Side-chain replacements in a nanobody against YhbY

The target is the ribosome assembly RNA-binding protein YhbY from Aerococcaceae.

Target sequence: MITLNKAQTKFLRKYSHNLKPLFQMGKLGLTDVFIEQVDNAIEKRELIKFVILQNSDEDLDDVANKIADEIGGVIIQTIGSTAILYRPSSKEKYQEISQQVNRLS

Starting nanobody sequence: EVQLVESGGGLVQPGGSLTLSCAASGFIFSSASKAWYRQAPGKKRELVAGIYRAGYTAYMDSVKGRFTISRDNAKNSVYLQMNSLRAEDTAVYYCATYAYVDGDLDKVWGQGTLVTVSS

Folding the sequences together gives this model.
């Protein structure tokens, strides 16, 4: 339910180009453990990249949307088997990216 | 048999208040996110409010300061307090969550409760 304008989306997409995938979703698919790992990481990092392994039957867009719905984030981009997810941190000390995003409103 | 049942909808005048309730049966809400959606006639279903795993809450812009989402884990329920209601809030309101159904994480929807704000 985060709403981003065009400038904010463009900034996050550009920022994400230098990110390496933080997580890979394994054969078990979209599990509570995986979602909790994503939730914990995005609270500190605000912008993360994850990968679905080729041996998964799940569609990347469906998985990314389920994760975003579960944690209250927004999908910035999906390319190939990679998804990029944004959520502002609830703690000011971690709001490095979100402070920059908010200046573009 | 995972089920969500909404209640609390009705007819209310502008400026009025309603509390919507959503009770889960066949599963426990505990770790999953919960959300309220609404759908007005001729419009797409839209996310109104969400309460997420860590207790983070988020709202669509037009309801911020007027609506409050909350949960009661002991009653396996989620609520939407709606204050300062406006005609544009008229819609069918749906509760939604993710639950594991036959090993897959799927979105479960309630049947909806109608809120009518008459001018």
């Amino acid at each position: 339910m985060i709403t981003l304008n065009k400038a904010q989306t463009k900034f996050l997409r550009k920022y994400s180009h230098n990110l390496k995938p933080l997580f890979q979703m394994g054969k078990l698919g979209l599990t509570d453990v995986f979602i909790e790992q994503v939730d914990n990481a995005i609270e500190k990092r605000e912008l993360i990249k994850f990968v679905i392994l080729q041996n998964s039957d799940e569609d990347l867009d469906d998985v990314a949307n389920k994760i975003a719905d579960e944690i209250g984030g927004v999908i910035i981009q999906t390319i190939g088997s990679t998804a990029i997810l944004y959520r502002p941190s609830s703690k000011e000390k971690y709001q490095e990216i979100s402070q920059q995003v908010n200046r573009l409103s | 048999e995972v089920q969500l049942v909404e209640s609390g909808g009705g007819l209310v005048q502008p400026g009025g208040s309603l509390t919507l309730s959503c009770a889960a049966s066949g599963f426990i809400f505990s770790s999953a996110s919960k959300a309220w959606y609404r759908q007005a006639p001729g419009k797409k279903r839209e996310l109104v409010a969400g309460i997420y795993r860590a207790g983070y809450t988020a709202y669509m812009d037009s309801v911020k300061g007027r609506f409050t989402i909350s949960r009661d884990n002991a009653k396996n329920s989620v609520y939407l307090q709606m204050n300062s209601l406006r005609a544009e809030d008229t819609a069918v309101y749906y509760c939604a969550t993710y639950a594991y159904v036959d090993g897959d994480l799927d979105k479960v929807w309630g049947q909806g409760t109608l809120v009518t704000v008459s001018s």

All structures and changes in binding described here come from computation, not measurement.

The first mutant is Ser31Thr, in the binder's CDR1 (numbering is sequential along each chain). Ser31 only grazes the target's Asp32. The predicted call for Ser31Thr: no real difference. Threonine brushes Asp32 just as lightly, so its extra methyl group appears to add little. The starting design is kept.

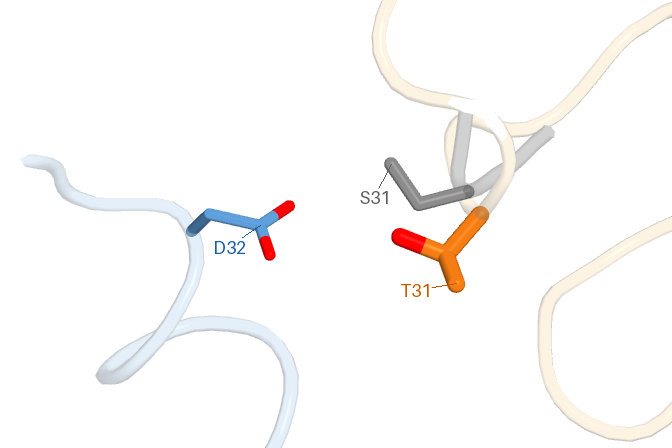
Ser31Thr beside target Asp32, with the old side chain in gray, the new one in orange and target residues in blue. In every panel, a dashed line is a polar contact in that particular model; the discussion ignores those that don't recur across predictions.

Arg53Thr changes a CDR2 arginine that forms salt bridges with the target's Asp32 and Glu70 and rests against its Ile35. As for this mutant, the binder ends up with weaker predicted binding. No reliable bound arrangement emerges, but a short, neutral threonine cannot make salt bridges, which plausibly matters on this acidic surface. Arg53 stays.

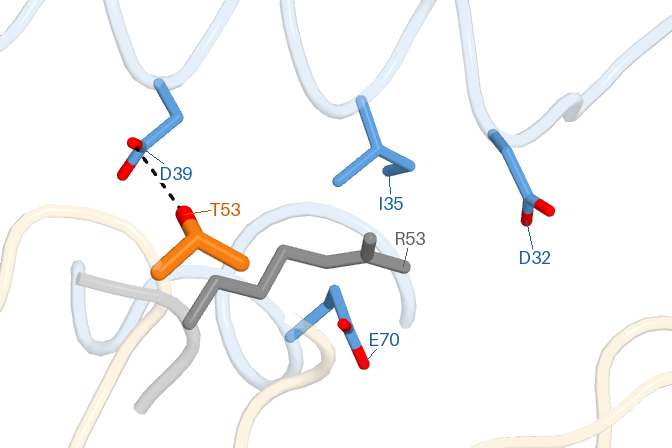
Arg53Thr with target Asp32, Ile35, Asp39 and Glu70.

Tyr52His alters the neighboring CDR2 residue, whose ring lies against target Ile71 and Gly72, where a helix runs into a loop. Carrying Tyr52His, the binder is expected to attach far less firmly. Its placement on the target is uncertain, though the smaller, more polar histidine ring may cover this patch poorly. Tyrosine is retained.

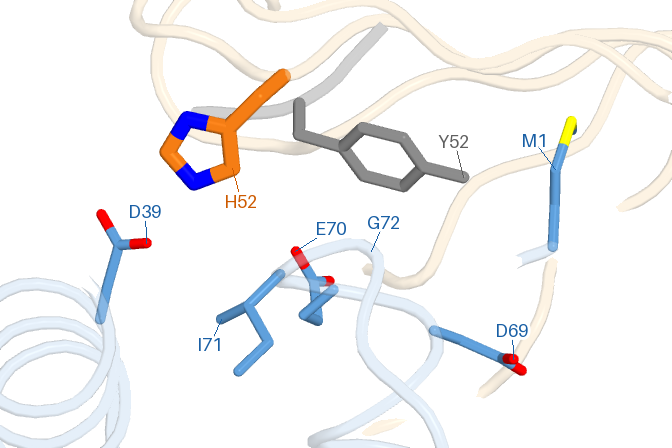
Tyr52His laid onto the earlier design's pose, with target residues including Glu70, Ile71 and Gly72.

Asp104Thr replaces a CDR3 aspartate that has no consistent contact with the target. Predicted binding strength for this mutant seems higher than for the best design so far. Thr104 only brushes target Lys66. Elsewhere, binder Phe29 now meets target Asp32 and binder Arg53 meets target Asp39, while binder Tyr100 loses its hydrogen bond to the backbone of target Leu30. Removing a negative charge may ease the approach to a largely acidic site, or the loop may settle differently. Asp104Thr is carried forward.

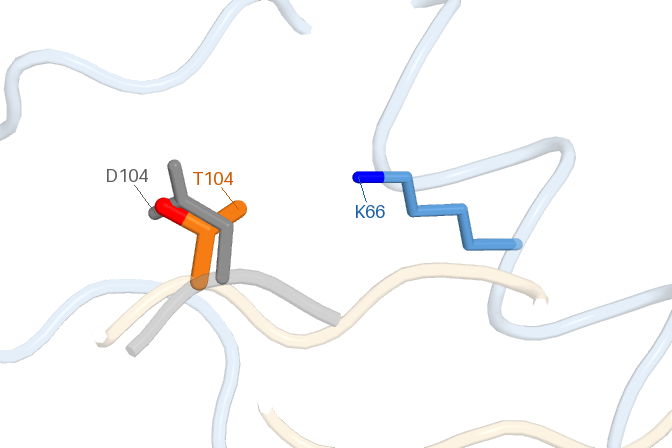
Asp104Thr beside target Lys66.

Ser31Tyr puts an aromatic ring in place of the CDR1 serine that grazes target Asp32. The predicted call for Ser31Tyr: far worse. Tyrosine finds no lasting partner on the target. Since threonine is tolerated here, the position may have room only for small side chains, although the contacts show no specific cause. Ser31 stays.

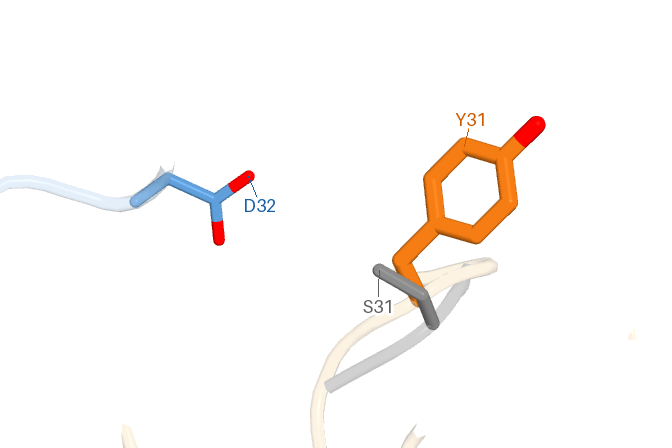
Ser31Tyr beside target Asp32.

Ala58Val enlarges a CDR2 residue that lightly touches Met1, at the target's N-terminus. As for Ala58Val, the binder ends up binding worse in the prediction. Valine does sit more closely against Met1, but other contacts shift. Binder Ser33 and Tyr52 trade contacts with target Glu70 for contacts with Asp69, and binder Arg53 leaves target Asp39 while gaining a backbone hydrogen bond with Glu70. This rearrangement may cost more than the local packing gains. Alanine is kept.

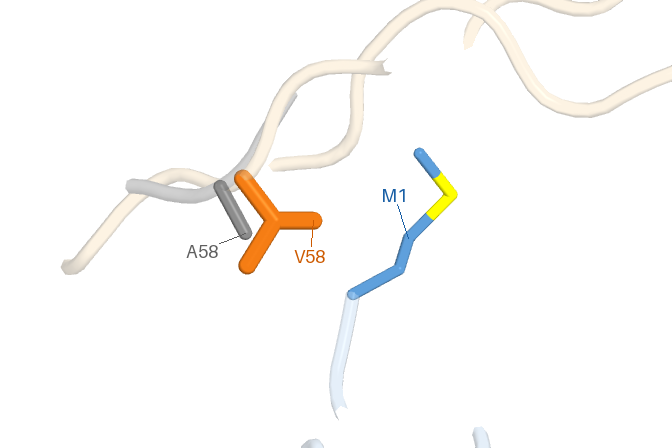
Ala58Val beside target Met1.

Tyr52Leu makes an aliphatic residue of the CDR2 tyrosine, which at this stage covers target Glu70, Ile71 and Gly72. Carrying Tyr52Leu, the binder is predicted to hold the target much less firmly. There is no trustworthy pose from which to read contacts. Hydrophobicity alone appears insufficient, perhaps because a branched chain cannot reproduce the flat face of a ring. The replacement is dropped.

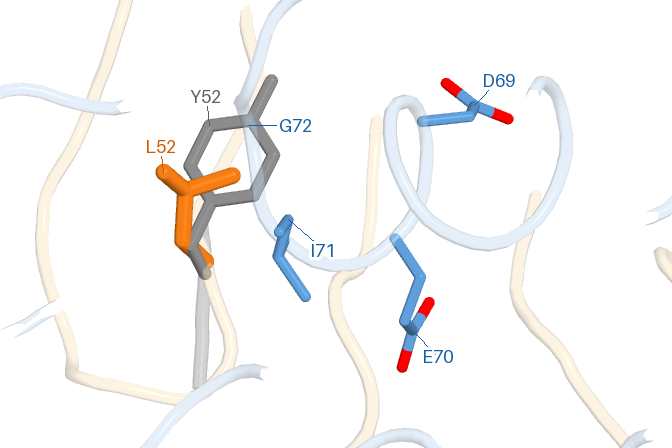
Tyr52Leu overlaid on the earlier design's pose, with target Asp69, Glu70, Ile71 and Gly72.

Arg53His replaces the arginine that pairs with target Asp32 and Glu70 and leans on Ile35 and Asp39. Computed binding strength for this mutant seems far lower than for the best design so far. His53 keeps only the contact with Asp39. Binder Tyr98 also comes away from target Lys66, though Tyr100 regains its bond to the target's Leu30 backbone. Histidine, like threonine, is shorter than arginine and largely uncharged, suggesting that this position needs reach and positive charge. Arg53 remains.

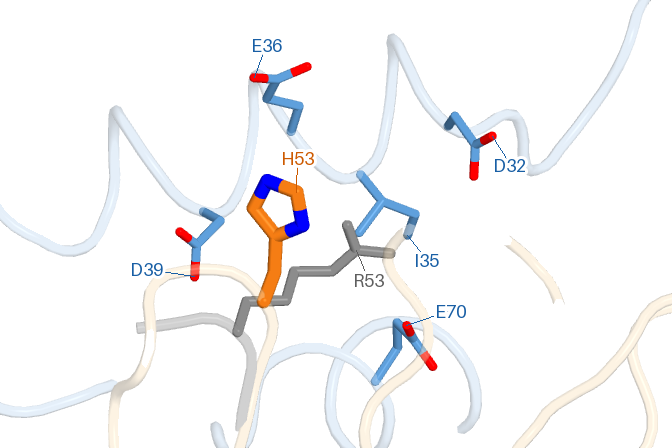
Arg53His with target Asp32, Ile35, Glu36, Asp39 and Glu70.

Tyr52Val puts a small branched side chain where the tyrosine meets target Glu70, Ile71 and Gly72. The predicted call for Tyr52Val: worse. Valine still touches Ile71 and Gly72 but not Glu70. Binder Arg53 exchanges its contact with target Asp39 for a backbone bond with Glu70, and binder Ala58 and Tyr100 gain contacts with target Met1 and Leu30, respectively. These apparently do not make up for the missing ring, and the contacts leave open why valine suffers less than leucine. Tyr52 stays.

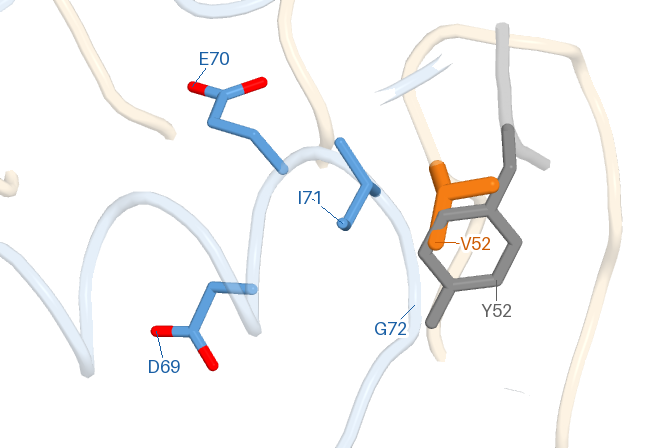
Tyr52Val with target Asp69, Glu70, Ile71 and Gly72.

Thr104Pro changes the CDR3 threonine that just reaches target Lys66. As for this replacement, the binder ends up with far poorer predicted binding. The mutant cannot be placed on the target with confidence. Proline restricts the backbone and lacks an amide hydrogen, so it may distort the loop that presents the neighboring interface residues. Threonine is retained.

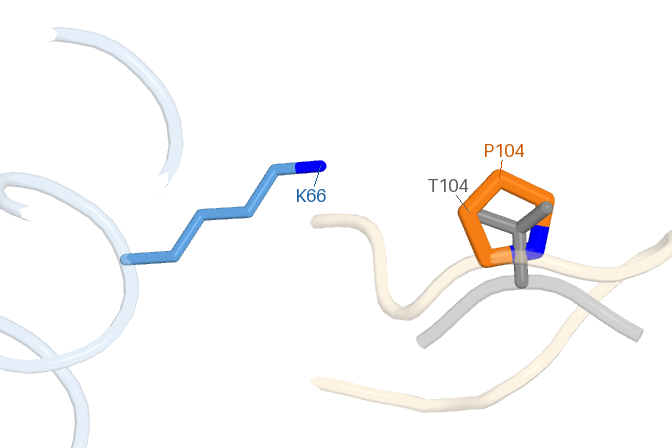
Thr104Pro beside target Lys66.

Tyr100Leu replaces a CDR3 tyrosine that now only skims target Leu30, Thr31 and Asp32. Carrying Tyr100Leu, the binder is expected to attach less firmly. Leucine makes no persistent contact with the target. Tyrosine hydrogen-bonds to the backbone of this stretch in several other models, so its length and hydroxyl group may be useful even when the contact looks slight. Tyr100 is kept.

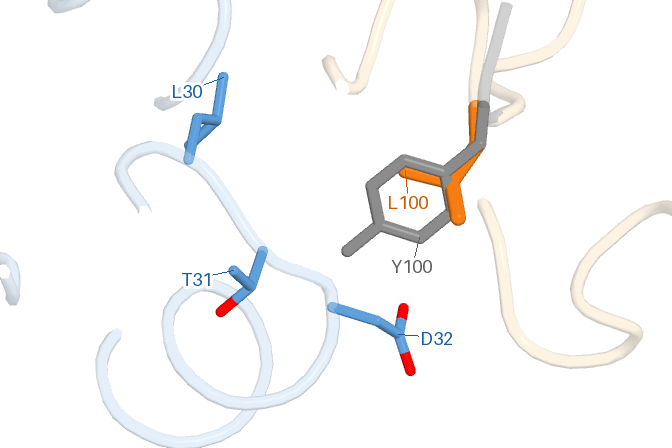
Tyr100Leu with target Leu30, Thr31 and Asp32.

Asp106Trp changes a CDR3 aspartate that lightly touches target Lys66, its salt-bridge partner in the starting design. Predicted binding strength for this mutant seems much lower than for the best design so far. No dependable pose is found. Tryptophan removes a charge complementary to the lysine and adds considerable bulk, and either could be responsible. Asp106 stays.

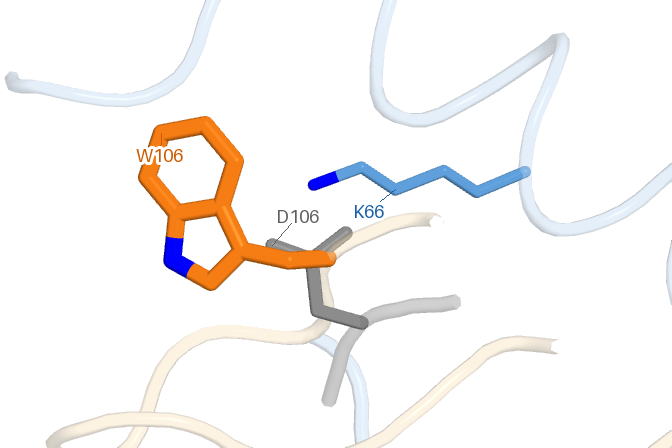
Asp106Trp beside target Lys66.

Phe29Arg replaces a CDR1 phenylalanine that rests against target Asp32. The predicted call for Phe29Arg: better. Arginine keeps that contact and adds salt bridges with target Asp32 and Glu70, while binder Arg53 gives up its own bridge to Glu70. At target Met1, binder Ala58 gains packing and Tyr59 gains a backbone-to-backbone hydrogen bond. A long, positive side chain probably suits these carboxylates better than a nonpolar ring does. The best design so far becomes Phe29Arg + Asp104Thr.

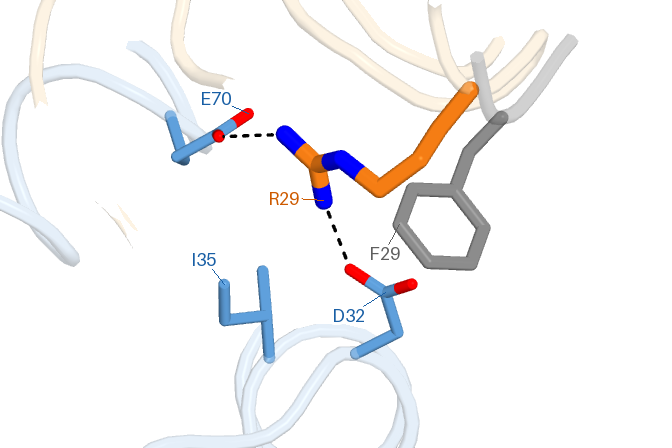
Phe29Arg with target Asp32, Ile35 and Glu70.

Leu105Tyr alters a CDR3 residue whose backbone hydrogen-bonds to target Lys66. As for Leu105Tyr, the binder ends up with weaker modelled binding. Tyrosine preserves the backbone bond, lies against target Ile35 and Glu70, and hydrogen-bonds to Glu70, while binder Ala58 loses its packing with target Met1. Added contacts do not guarantee a gain: the ring may intrude on a glutamate that other binder residues already engage. Leucine is retained.

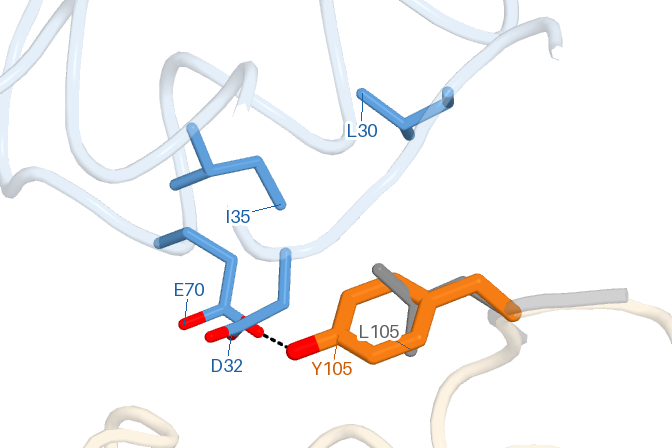
Leu105Tyr with target Leu30, Asp32, Ile35 and Glu70.

Tyr52Met substitutes a flexible, nonpolar chain for the ring lying on target Ile71 and Gly72. Carrying Tyr52Met, the binder is predicted to attach far less firmly. Methionine reaches the same residues, but hydrogen bonds are lost between binder Ser33 and target Glu70 and between binder Tyr59 and target Met1. The rigid ring may therefore help hold the surrounding interface in register. The replacement is not kept.

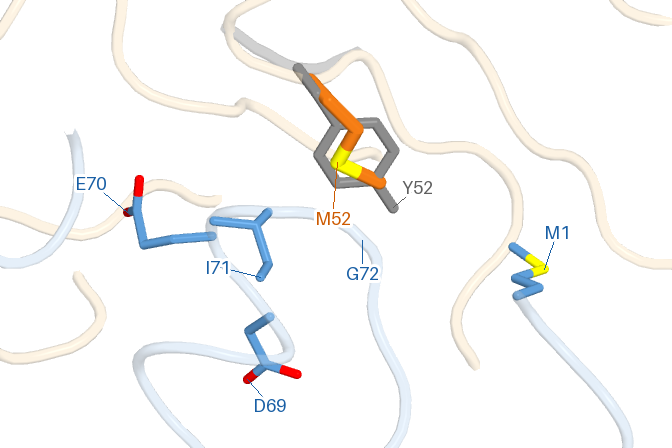
Tyr52Met with target Met1, Asp69, Glu70, Ile71 and Gly72.

Tyr52Lys brings a positive charge to the same position over target Ile71 and Gly72. Computed binding strength for this mutant seems far below that of the best design so far. Lysine keeps those contacts and hydrogen-bonds to the backbone of target Asp69. Binder Arg53 regains its bridge to target Glu70, but binder Tyr59 loses its bond to target Met1. Even near acidic residues, charge appears to be no substitute for tyrosine's broad ring. Tyr52 stays.

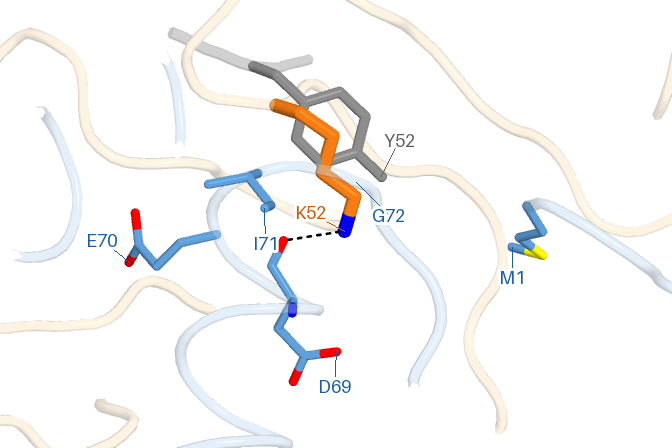
Tyr52Lys with target Met1, Asp69, Glu70, Ile71 and Gly72.

Leu105Gly removes the side chain from the CDR3 residue that bonds to target Lys66 through its backbone. The predicted call for Leu105Gly: far worse. That bond survives and binder Tyr56 newly touches target Arg87, but binder Arg29 loses its salt bridge with target Glu70. Glycine may loosen the loop or leave a gap. Together with the tyrosine result, this suggests that a medium-sized nonpolar side chain fits best, and leucine is kept.

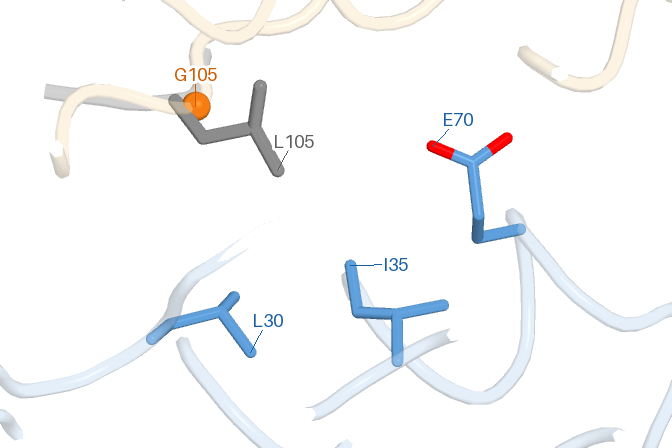
Leu105Gly with target Leu30, Ile35 and Glu70.

Tyr98Trp enlarges a CDR3 ring that lies across Lys66, Asp69 and Glu70 on a target helix and hydrogen-bonds to Asp69. As for Tyr98Trp, the binder ends up binding far worse in the prediction. Tryptophan makes the same kinds of local contact, yet binder Ala58 and Tyr59 lose their hold on target Met1, which binder Met60 touches instead. The larger ring may shift the whole nanobody, though the contacts do not fully explain so large a loss. Tyr98 remains.

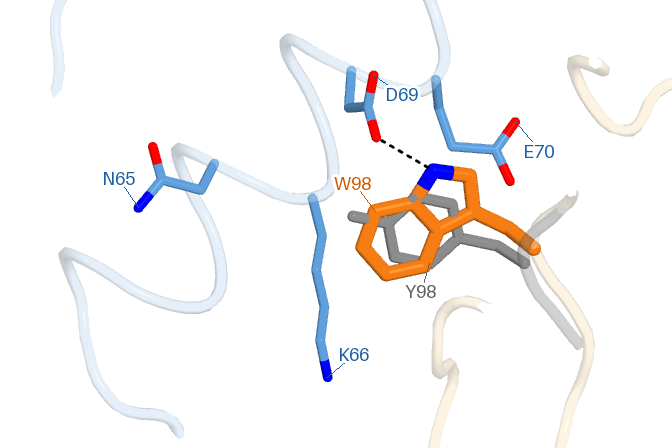
Tyr98Trp with target Asn65, Lys66, Asp69 and Glu70.

Ala58Val returns, now in a binder that has Arg29 and whose Ala58 sits against target Met1. Carrying Ala58Val, this binder is expected to attach less firmly. Valine only grazes Met1, the backbone bond from binder Tyr59 to Met1 disappears, and binder Ser33 loses a hydrogen bond to target Glu70. That Ser33 bond is lost in both backgrounds, suggesting that extra bulk here disturbs how the binder is seated. Alanine stays.

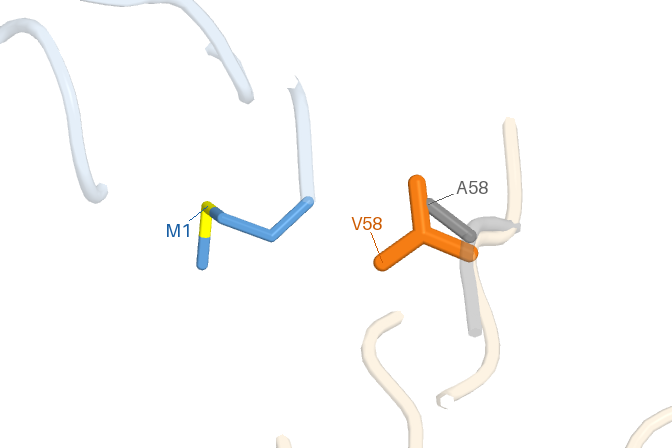
Ala58Val next to target Met1.

The best design overall is Phe29Arg + Asp104Thr. It is predicted to bind far better than the starting nanobody, with moderate confidence in the modelled interface.

Final sequence: EVQLVESGGGLVQPGGSLTLSCAASGFIRSSASKAWYRQAPGKKRELVAGIYRAGYTAYMDSVKGRFTISRDNAKNSVYLQMNSLRAEDTAVYYCATYAYVDGTLDKVWGQGTLVTVSS

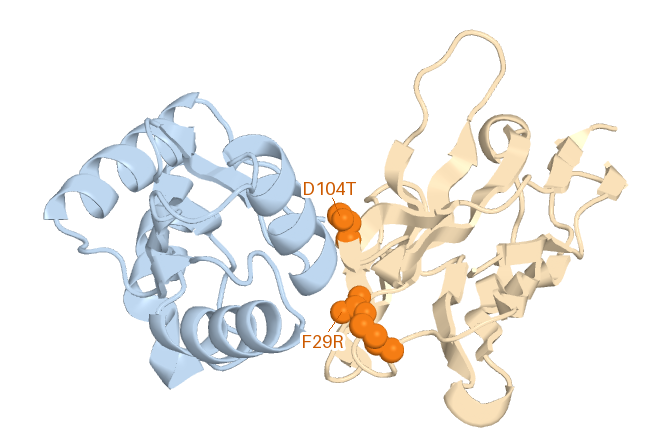
The whole final complex, with the target in pale blue, the binder in pale orange and the Phe29Arg and Asp104Thr side chains as orange spheres.

Against this largely acidic site, the predictions favor long, positive side chains at particular positions. In the final model, binder Arg29 pairs with target Asp32 and Glu70, Arg53 now pairs with target Glu36 and Asp39, and Lys107, which is never varied, pairs with target Asp69. Neutral threonine is preferred to aspartate at binder position 104. Charge matching is local, however, and binder Asp106 appears worth keeping opposite target Lys66.

The predictions also favor tyrosine at binder position 52, over target Ile71 and Gly72, where every alternative tried does worse. Tyrosine is likewise preferred to tryptophan at 98 and to leucine at 100. Small residues suit binder positions 31 and 58, and leucine suits 105. Binder Ser33 engages target Asp69 and Glu70, and binder Leu47 and Tyr59 hold target Met1, though these roles rest on modelled contacts alone. The changes to avoid, by these predictions, are a shorter, uncharged residue at 53, proline at 104, glycine or tyrosine at 105, valine at 58, and a large ring at 31 or 106.